The target is a transketolase C-terminal domain-containing protein: MTVPIGTAEVKREGSDVSLIAHGRCVIVALEAAKELEDKHGIKAEVVDLRSIRPLDEETILKSVAKTNRAVLVDESKPFCGISSQIATMIQEKAFDDLDAPIKRVTSIDAPAIYSPPVEKEQIPNVSRVVDMVQSLG

The starting antibody Fv, numbered sequentially along each chain: VH: EVQLVQSGAEVKKPGESLRISCKGSGYSSTRSRITWVRQMPGKGLEWMGRINPYSEYTNYSPSFQGHVTISADKSISTAYLQWSSLKASDTAMYYCARKGSLSDPDRYYWGQGTLVTVSS VL: DIQMTQSPSSLSASVGDRVTITCRASQSIGHFLNWYQQKPGKAPKLLIYAASILNSGVPSRFSGSGSGTDFTLTISSLQPEDFATYYCQQDLSLMEITFGQGTKVEIK

In silico complex, binder last:
Amino acid sequence: MTVPIGTAEVKREGSDVSLIAHGRCVIVALEAAKELEDKHGIKAEVVDLRSIRPLDEETILKSVAKTNRAVLVDESKPFCGISSQIATMIQEKAFDDLDAPIKRVTSIDAPAIYSPPVEKEQIPNVSRVVDMVQSLG
Amino acid sequence: EVQLVQSGAEVKKPGESLRISCKGSGYSSTRSRITWVRQMPGKGLEWMGRINPYSEYTNYSPSFQGHVTISADKSISTAYLQWSSLKASDTAMYYCARKGSLSDPDRYYWGQGTLVTVSS
Amino acid sequence: DIQMTQSPSSLSASVGDRVTITCRASQSIGHFLNWYQQKPGKAPKLLIYAASILNSGVPSRFSGSGSGTDFTLTISSLQPEDFATYYCQQDLSLMEITFGQGTKVEIK
């Protein structure tokens, strides 16, 4: 009996919003969750997908049922990224659990720039995640 | 239909304990946050605190921290507001409320209120 | 925390009048402000959310405007059923919800 690879993991427990991410966006989400709690008293849950194929839908849906809010953090451009698939899945299966619209923090849809300081402004960062969470009504 | 139904009016003496309830009905009511609001006679609305019934995580207004306890029993879709020792100044109308989900026709739902009278 | 200040605390008006109530937040809350109507002995009724969006079933004579720190509720032509107390409520912070002190609208 082998344990399936790619099970999602709750890296930080919270009750106010689910930050759903994979790859290096998990680090961004964890740093944002810390700032949200320290500066704003918002307890964000961080769900590390680990793998997007297969997607662990159960862990995502359990988190959303607890927090009633979701922000997806995804390095992809706004079109054709995994966050669009996850947002659709949450809408189809957990719409009744949401008390605010699903939001996404993605890469800015702009031409590629090969300068590290400017590139950091185009991909998801801590301030963009914090701002997005605070924009939830 | 989403509804919040509160327990009936209470008449109590100072020092007595009391627990009032707010029962939700309708889909997903056990997962939505429940807010408690106080309205003293002739006064405005005061937020007391909130509970997520699923996680039982509770937030209190600083004015009510330590004076009341908010709890929930998700198995019966009910939130509670409780005093261990009532004061005359606790005489007020108490409302529960919850934010509607995106699938609900209304954005907020309110209970009918529970009048609590505390007098010698 | 965020304090909400309403003006006026009360006003007198006649049926048909245009009534304006203002609400000021102590810091920017974007557009995350709700307006409630409350009649004596009744629970508050949500009129407007997100500063300007009418709740289901609310008559079009009610409107809201503003963002940031300054918000307005307007009743374009006051009706007999509109004599009530009105409250603003900030809805920005999940952790700390605050109401304005209320504005009582009375018959002149």

All structures and binding effects described here are predicted by computation, not measured in a laboratory.

## Variant 1

Heavy R33 forms salt bridges with target D16 and D99 and hydrogen bonds to the backbone of S15 and T67. Heavy S101 grazes target D96, L98 and D99. What do heavy R33Y and S101G do?

Result: Predicted binding is much weaker, and the antibody cannot be placed reliably. Tyrosine probably cannot replace arginine's polar network, though the glycine may contribute.

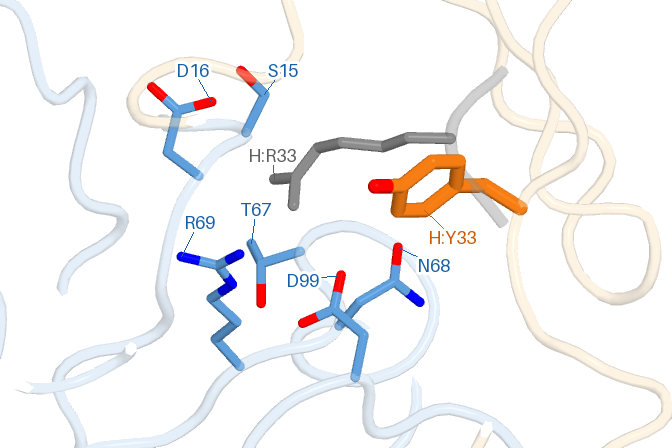
Heavy R33Y near target S15, D16, T67 and D99, with the old side chain gray, the new one orange and target residues blue. Here and below, any dashes link polar atoms that lie close in one sampled model; only those that persist from model to model count as bonds in the text.

## Variant 2

Heavy Y57 rests against target S15 and K43, while heavy K99 touches target D99 near the like-charged R69. How do heavy Y57G and K99G fare?

Result: The variant is far inferior by the score, with no dependable binding arrangement. Stripping both side chains likely costs more than any relief of repulsion returns.

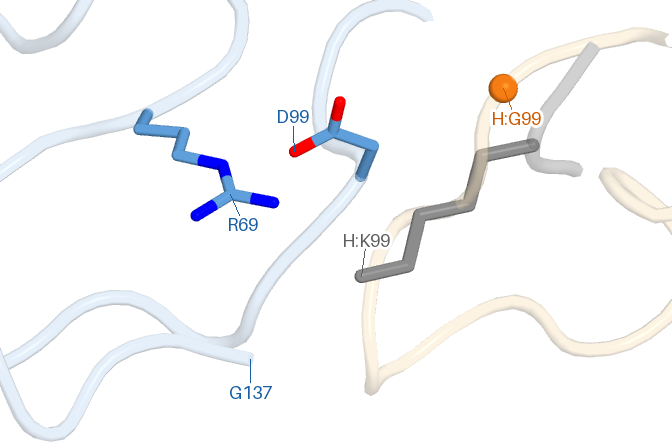
Heavy K99G, overlaid on the parent's pose, with target R69, D99 and G137.

## Variant 3

Heavy R31 touches target A65 and forms a salt bridge with D97. What happens when heavy R31V accompanies heavy K99G, at the lysine touching target D99?

Result: Predicted binding is sharply reduced, and the docking is uncertain. Removing two positive charges that face target aspartates is a plausible cause.

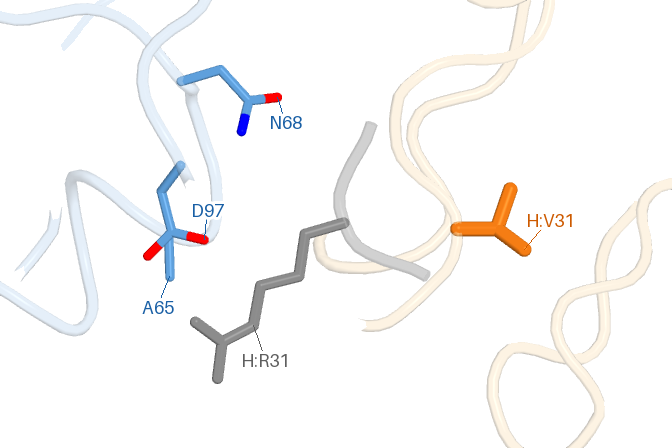
Heavy R31V, overlaid on the parent's pose, with target A65, N68 and D97.

## Variant 4

Heavy Y57 contacts target S15 and K43, and light F32 lies against target S135, L136 and G137. What follows from heavy Y57D and light F32E?

Result: Predicted binding is stronger, and this becomes the parent sequence. Heavy D57 hydrogen bonds to target S15, while light E32 retains the G137 contact. Heavy Y54 also reaches target A65, and light L92 reaches target Q134. Acidic groups may suit these partly polar surroundings better than rings, but neither swap is tested alone.

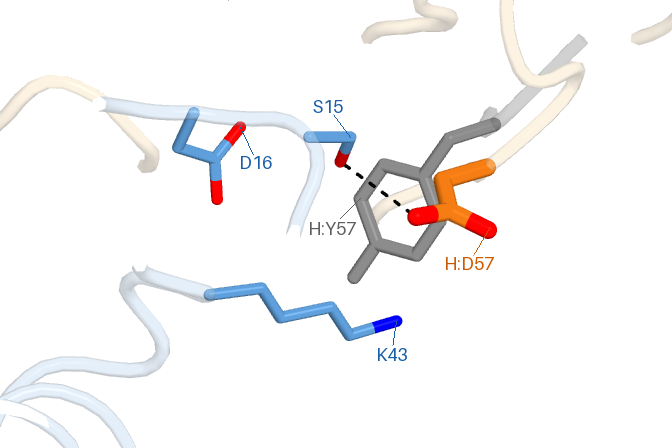
Heavy Y57D beside target S15, D16 and K43.

## Variant 5

Heavy R33 bonds to target S15, T67 and D99. Heavy L102 nestles against target F95, L98 and A100, sharing a backbone hydrogen bond with L98. What is the effect of heavy R33K and L102R?

Result: Predicted binding is far weaker, and no trustworthy complex emerges. Arginine probably suits the nonpolar patch poorly, while lysine offers fewer hydrogen bonds at heavy position 33.

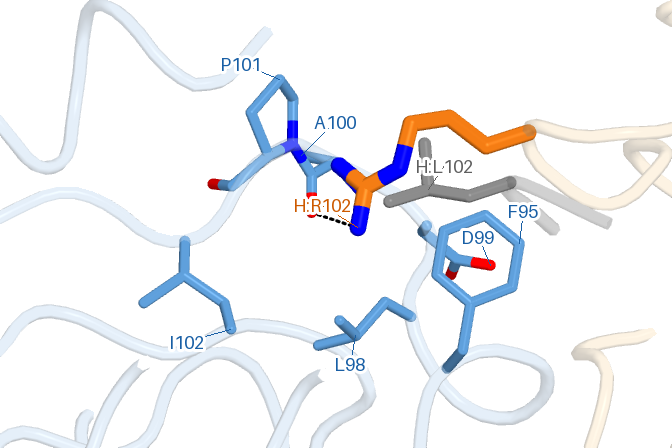
Heavy L102R with target F95, L98, A100 and P101.

## Variant 6

Heavy R33 holds target D99 and the backbone of S15 and T67, and heavy S101 now touches target D96. How does heavy R33K with S101G compare?

Result: By the score, it is far inferior. Lysine keeps the backbone bonds but loses the salt bridge. Glycine gives up target D96, and heavy S103 loses target F95 and D96. Shorter reach and a looser CDR-H3 loop may both matter.

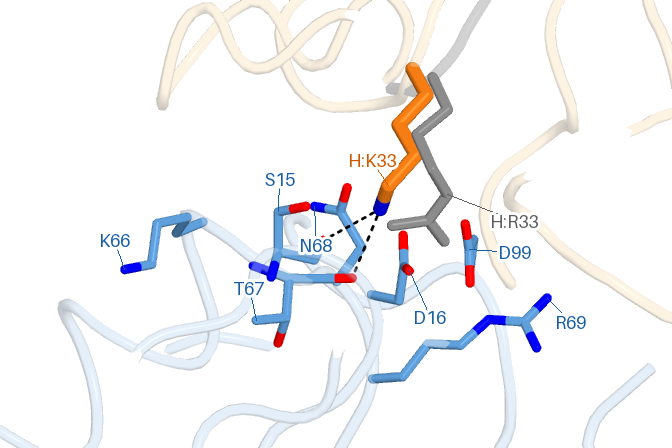
Heavy R33K among target S15, D16, T67 and D99.

## Variant 7

Heavy R31 pairs with target D97, and heavy L102 sits on target F95, L98 and A100. What do heavy R31N and L102F bring?

Result: Predicted binding is reduced. Phenylalanine keeps leucine's contacts and adds target P101, but asparagine only brushes D97. Heavy Y54 and S55 also lose contact with target A65 and K66, respectively. The missing salt bridge or the bulkier ring could be responsible.

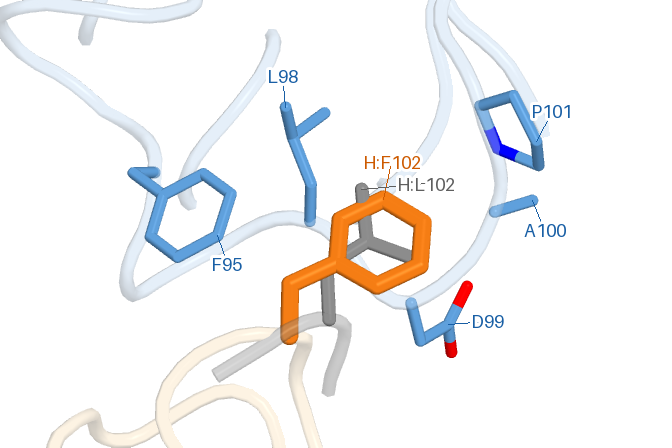
Heavy L102F against target F95, L98, A100 and P101.

## Variant 8

Heavy R31 has its salt bridge to target D97, and heavy D57 its hydrogen bond to target S15. What comes of heavy R31G and D57I?

Result: The pair makes predicted binding much weaker and leaves the antibody's placement unresolved. Neither replacement can make those side-chain bonds, which likely explains the drop.

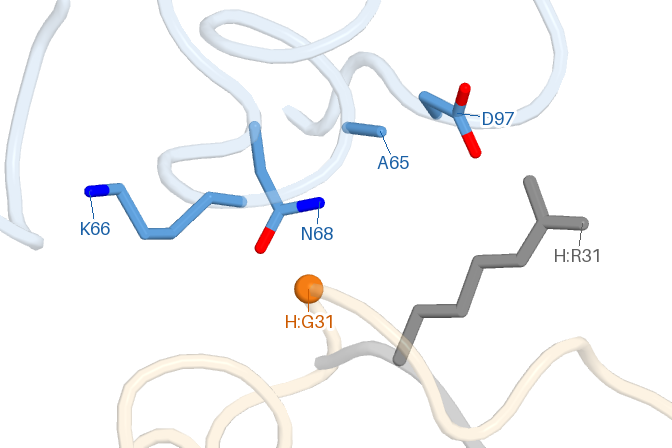
Heavy R31G, overlaid on the parent's pose, with target A65, K66, N68 and D97.

## Variant 9

Heavy N59 skims target G41, and light L92 touches target Q134. How does the design respond to heavy N59Y and light L92R?

Result: Predicted binding is essentially unchanged, so the parent sequence stays. Tyrosine hydrogen bonds to target D16 and touches K43, while arginine keeps target Q134 and adds a salt bridge to D131. The contacts alone do not explain the lack of gain.

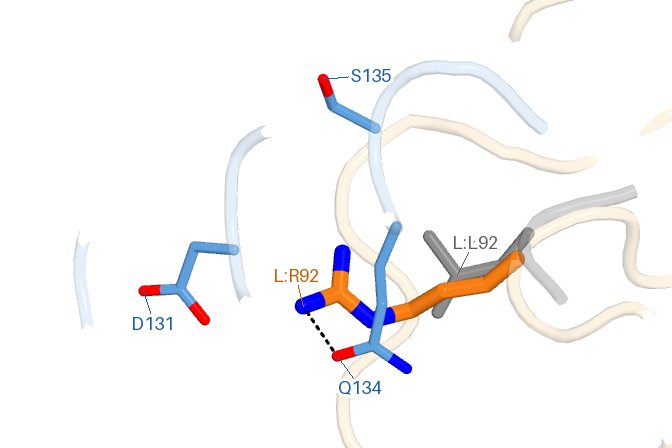
Light L92R near target D131, Q134 and S135.

## Variant 10

Heavy G100 has only marginal contact with target D99, as does light D91 with target G137. What happens with heavy G100S and light D91S?

Result: This variant is inferior by the score. Heavy S100 remains peripheral. Light S91 gains a backbone hydrogen bond with target G137, but light E32 loses that residue, and heavy Y54 and S55 lose target A65 and K66. A small shift across the interface may outweigh the new bond.

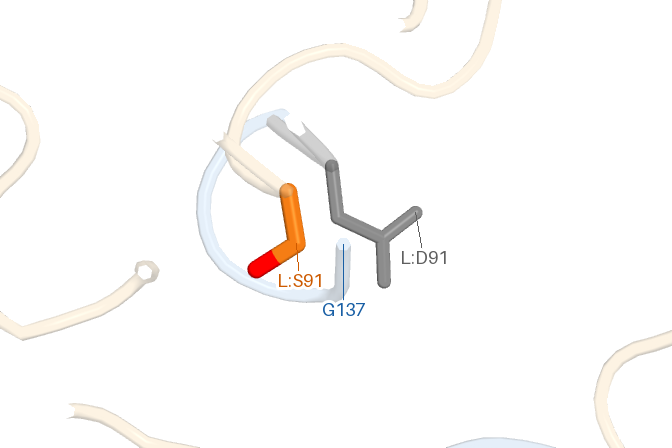
Light D91S beside target G137.

## Variant 11

Heavy S55 lies against target K66, while light G30 has no lasting target contact. What do heavy S55D and light G30Y do?

Result: Predicted binding is improved, and both swaps join the parent sequence. Heavy D55 keeps target K66 and hydrogen bonds to S15, while light Y30 hydrogen bonds to target D131. Heavy R33 regains its salt bridge to target D16, and heavy N52 adds a bond to target S15. Tyrosine's reach and a fuller polar network may both help.

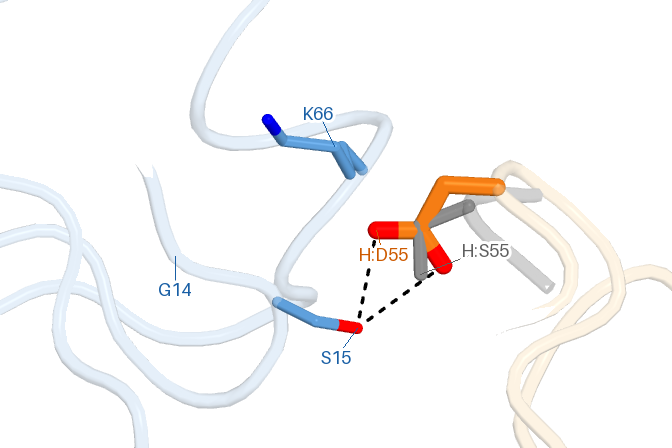
Heavy S55D with target G14, S15 and K66.

## Variant 12

Heavy N59 grazes target G41 and K43, and heavy S101 hydrogen bonds to the backbone of target D96. How do heavy N59W and S101H fare?

Result: Predicted binding is about the same, and neither swap is kept. Tryptophan settles against target G41 and K43, while histidine preserves the backbone bond and touches target D97, L98 and D99. Heavy R33 and N52 lose their newly gained bonds, perhaps cancelling the benefit.

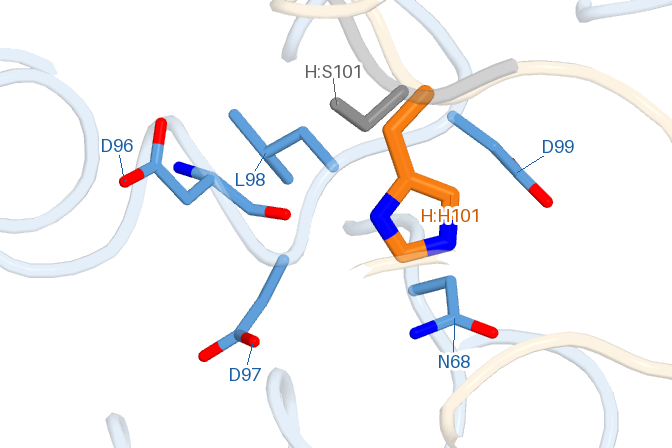
Heavy S101H alongside target D96, D97, L98 and D99.

## Variant 13

Heavy S32 scarcely reaches target N68, while heavy D55 bonds to target S15 and touches K66. What follows from heavy S32G and D55N?

Result: The variant is roughly level by the score and is not carried forward. Glycine stays marginal, and heavy N55 and N52 each lose a bond to target S15. Heavy D57 gains one there, possibly compensating. A negative charge at heavy position 55 therefore seems dispensable.

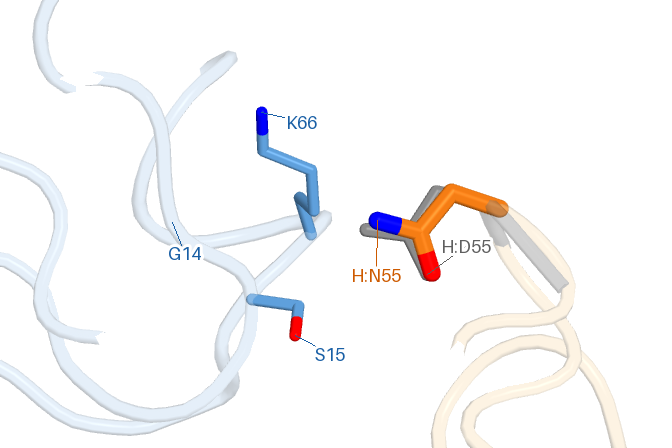
Heavy D55N near target G14, S15 and K66.

## Variant 14

Heavy Y54 covers target A65 and K66. Heavy D57 touches target S15 and forms a salt bridge with K43, close to the like-charged D16. What is the effect of heavy Y54W and D57T?

Result: Predicted binding is weaker. Tryptophan keeps only target K66, threonine loses the salt bridge, and heavy N52 and D55 lose bonds to target S15. Lost charge pairing, added bulk or both may unsettle CDR-H2.

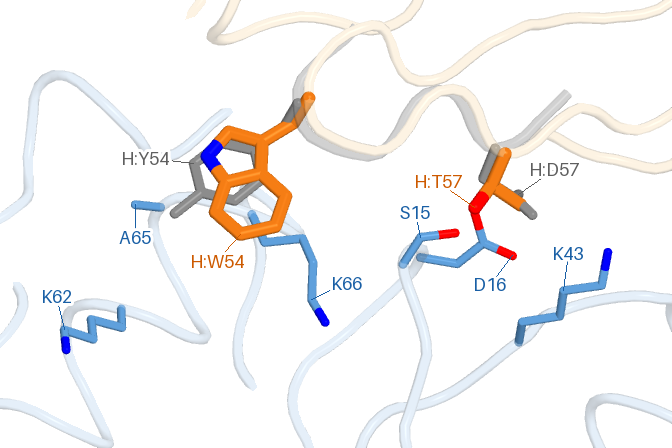
Heavy Y54W and D57T with target S15, D16, K43, A65 and K66.

## Variant 15

Heavy N52 hydrogen bonds to target S15 and the K66 backbone, while heavy L102 contacts target F95 and L98 through P101. What comes of heavy N52S and L102F?

Result: Predicted binding is greatly reduced. Serine makes no persistent contact, phenylalanine keeps most of leucine's, and light Y30 loses its bond to target D131. Serine may be too short, although phenylalanine, also present in variant 7, could share the blame.

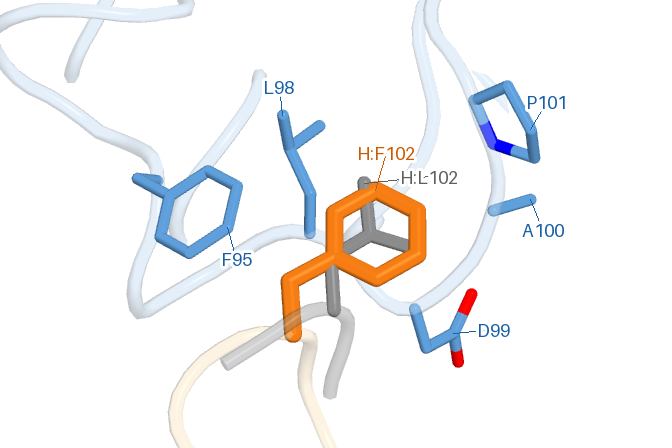
Heavy L102F beside target F95, L98, A100 and P101.

## What the target wants

The best design is variant 11, far superior to the start by the score. It carries heavy S55D and Y57D with light G30Y and F32E.

Its sequence: VH: EVQLVQSGAEVKKPGESLRISCKGSGYSSTRSRITWVRQMPGKGLEWMGRINPYDEDTNYSPSFQGHVTISADKSISTAYLQWSSLKASDTAMYYCARKGSLSDPDRYYWGQGTLVTVSS VL: DIQMTQSPSSLSASVGDRVTITCRASQSIYHELNWYQQKPGKAPKLLIYAASILNSGVPSRFSGSGSGTDFTLTISSLQPEDFATYYCQQDLSLMEITFGQGTKVEIK

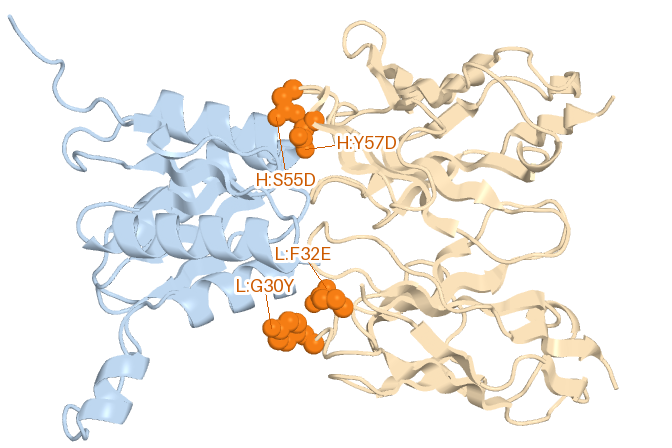
The whole final complex, with the target pale blue, the binder pale orange and side chains that differ from the start as orange spheres.

The predictions favor a polar network beside a nonpolar anchor. Heavy R33 and N52 supply hydrogen bonds around target S15, K66 and T67, with the arginine also pairing with a nearby aspartate. Heavy L102 provides a medium-sized hydrophobic side chain for target F95, L98 and A100, flanked by serines that bond to D96. Heavy Y54 lays a ring against target A65 and K66.

Around this core, they favor acidic residues at heavy 57, near target K43, and light 32, near target G137. They also favor a small polar residue at heavy 55 together with a tyrosine at light 30 that reaches target D131. These swaps arrive in pairs, so individual credit remains uncertain.

The predictions disfavor every tested pair that replaces heavy R31, R33, N52, K99 or L102, even when lysine preserves the charge of R33. They also argue against the pairs that remove the acid at heavy 57 or put serines at heavy 100 and light 91. Aromatic residues at heavy 59 add contacts without a predicted gain in the pairs tried, so preserving the existing network appears more valuable than simply enlarging the interface.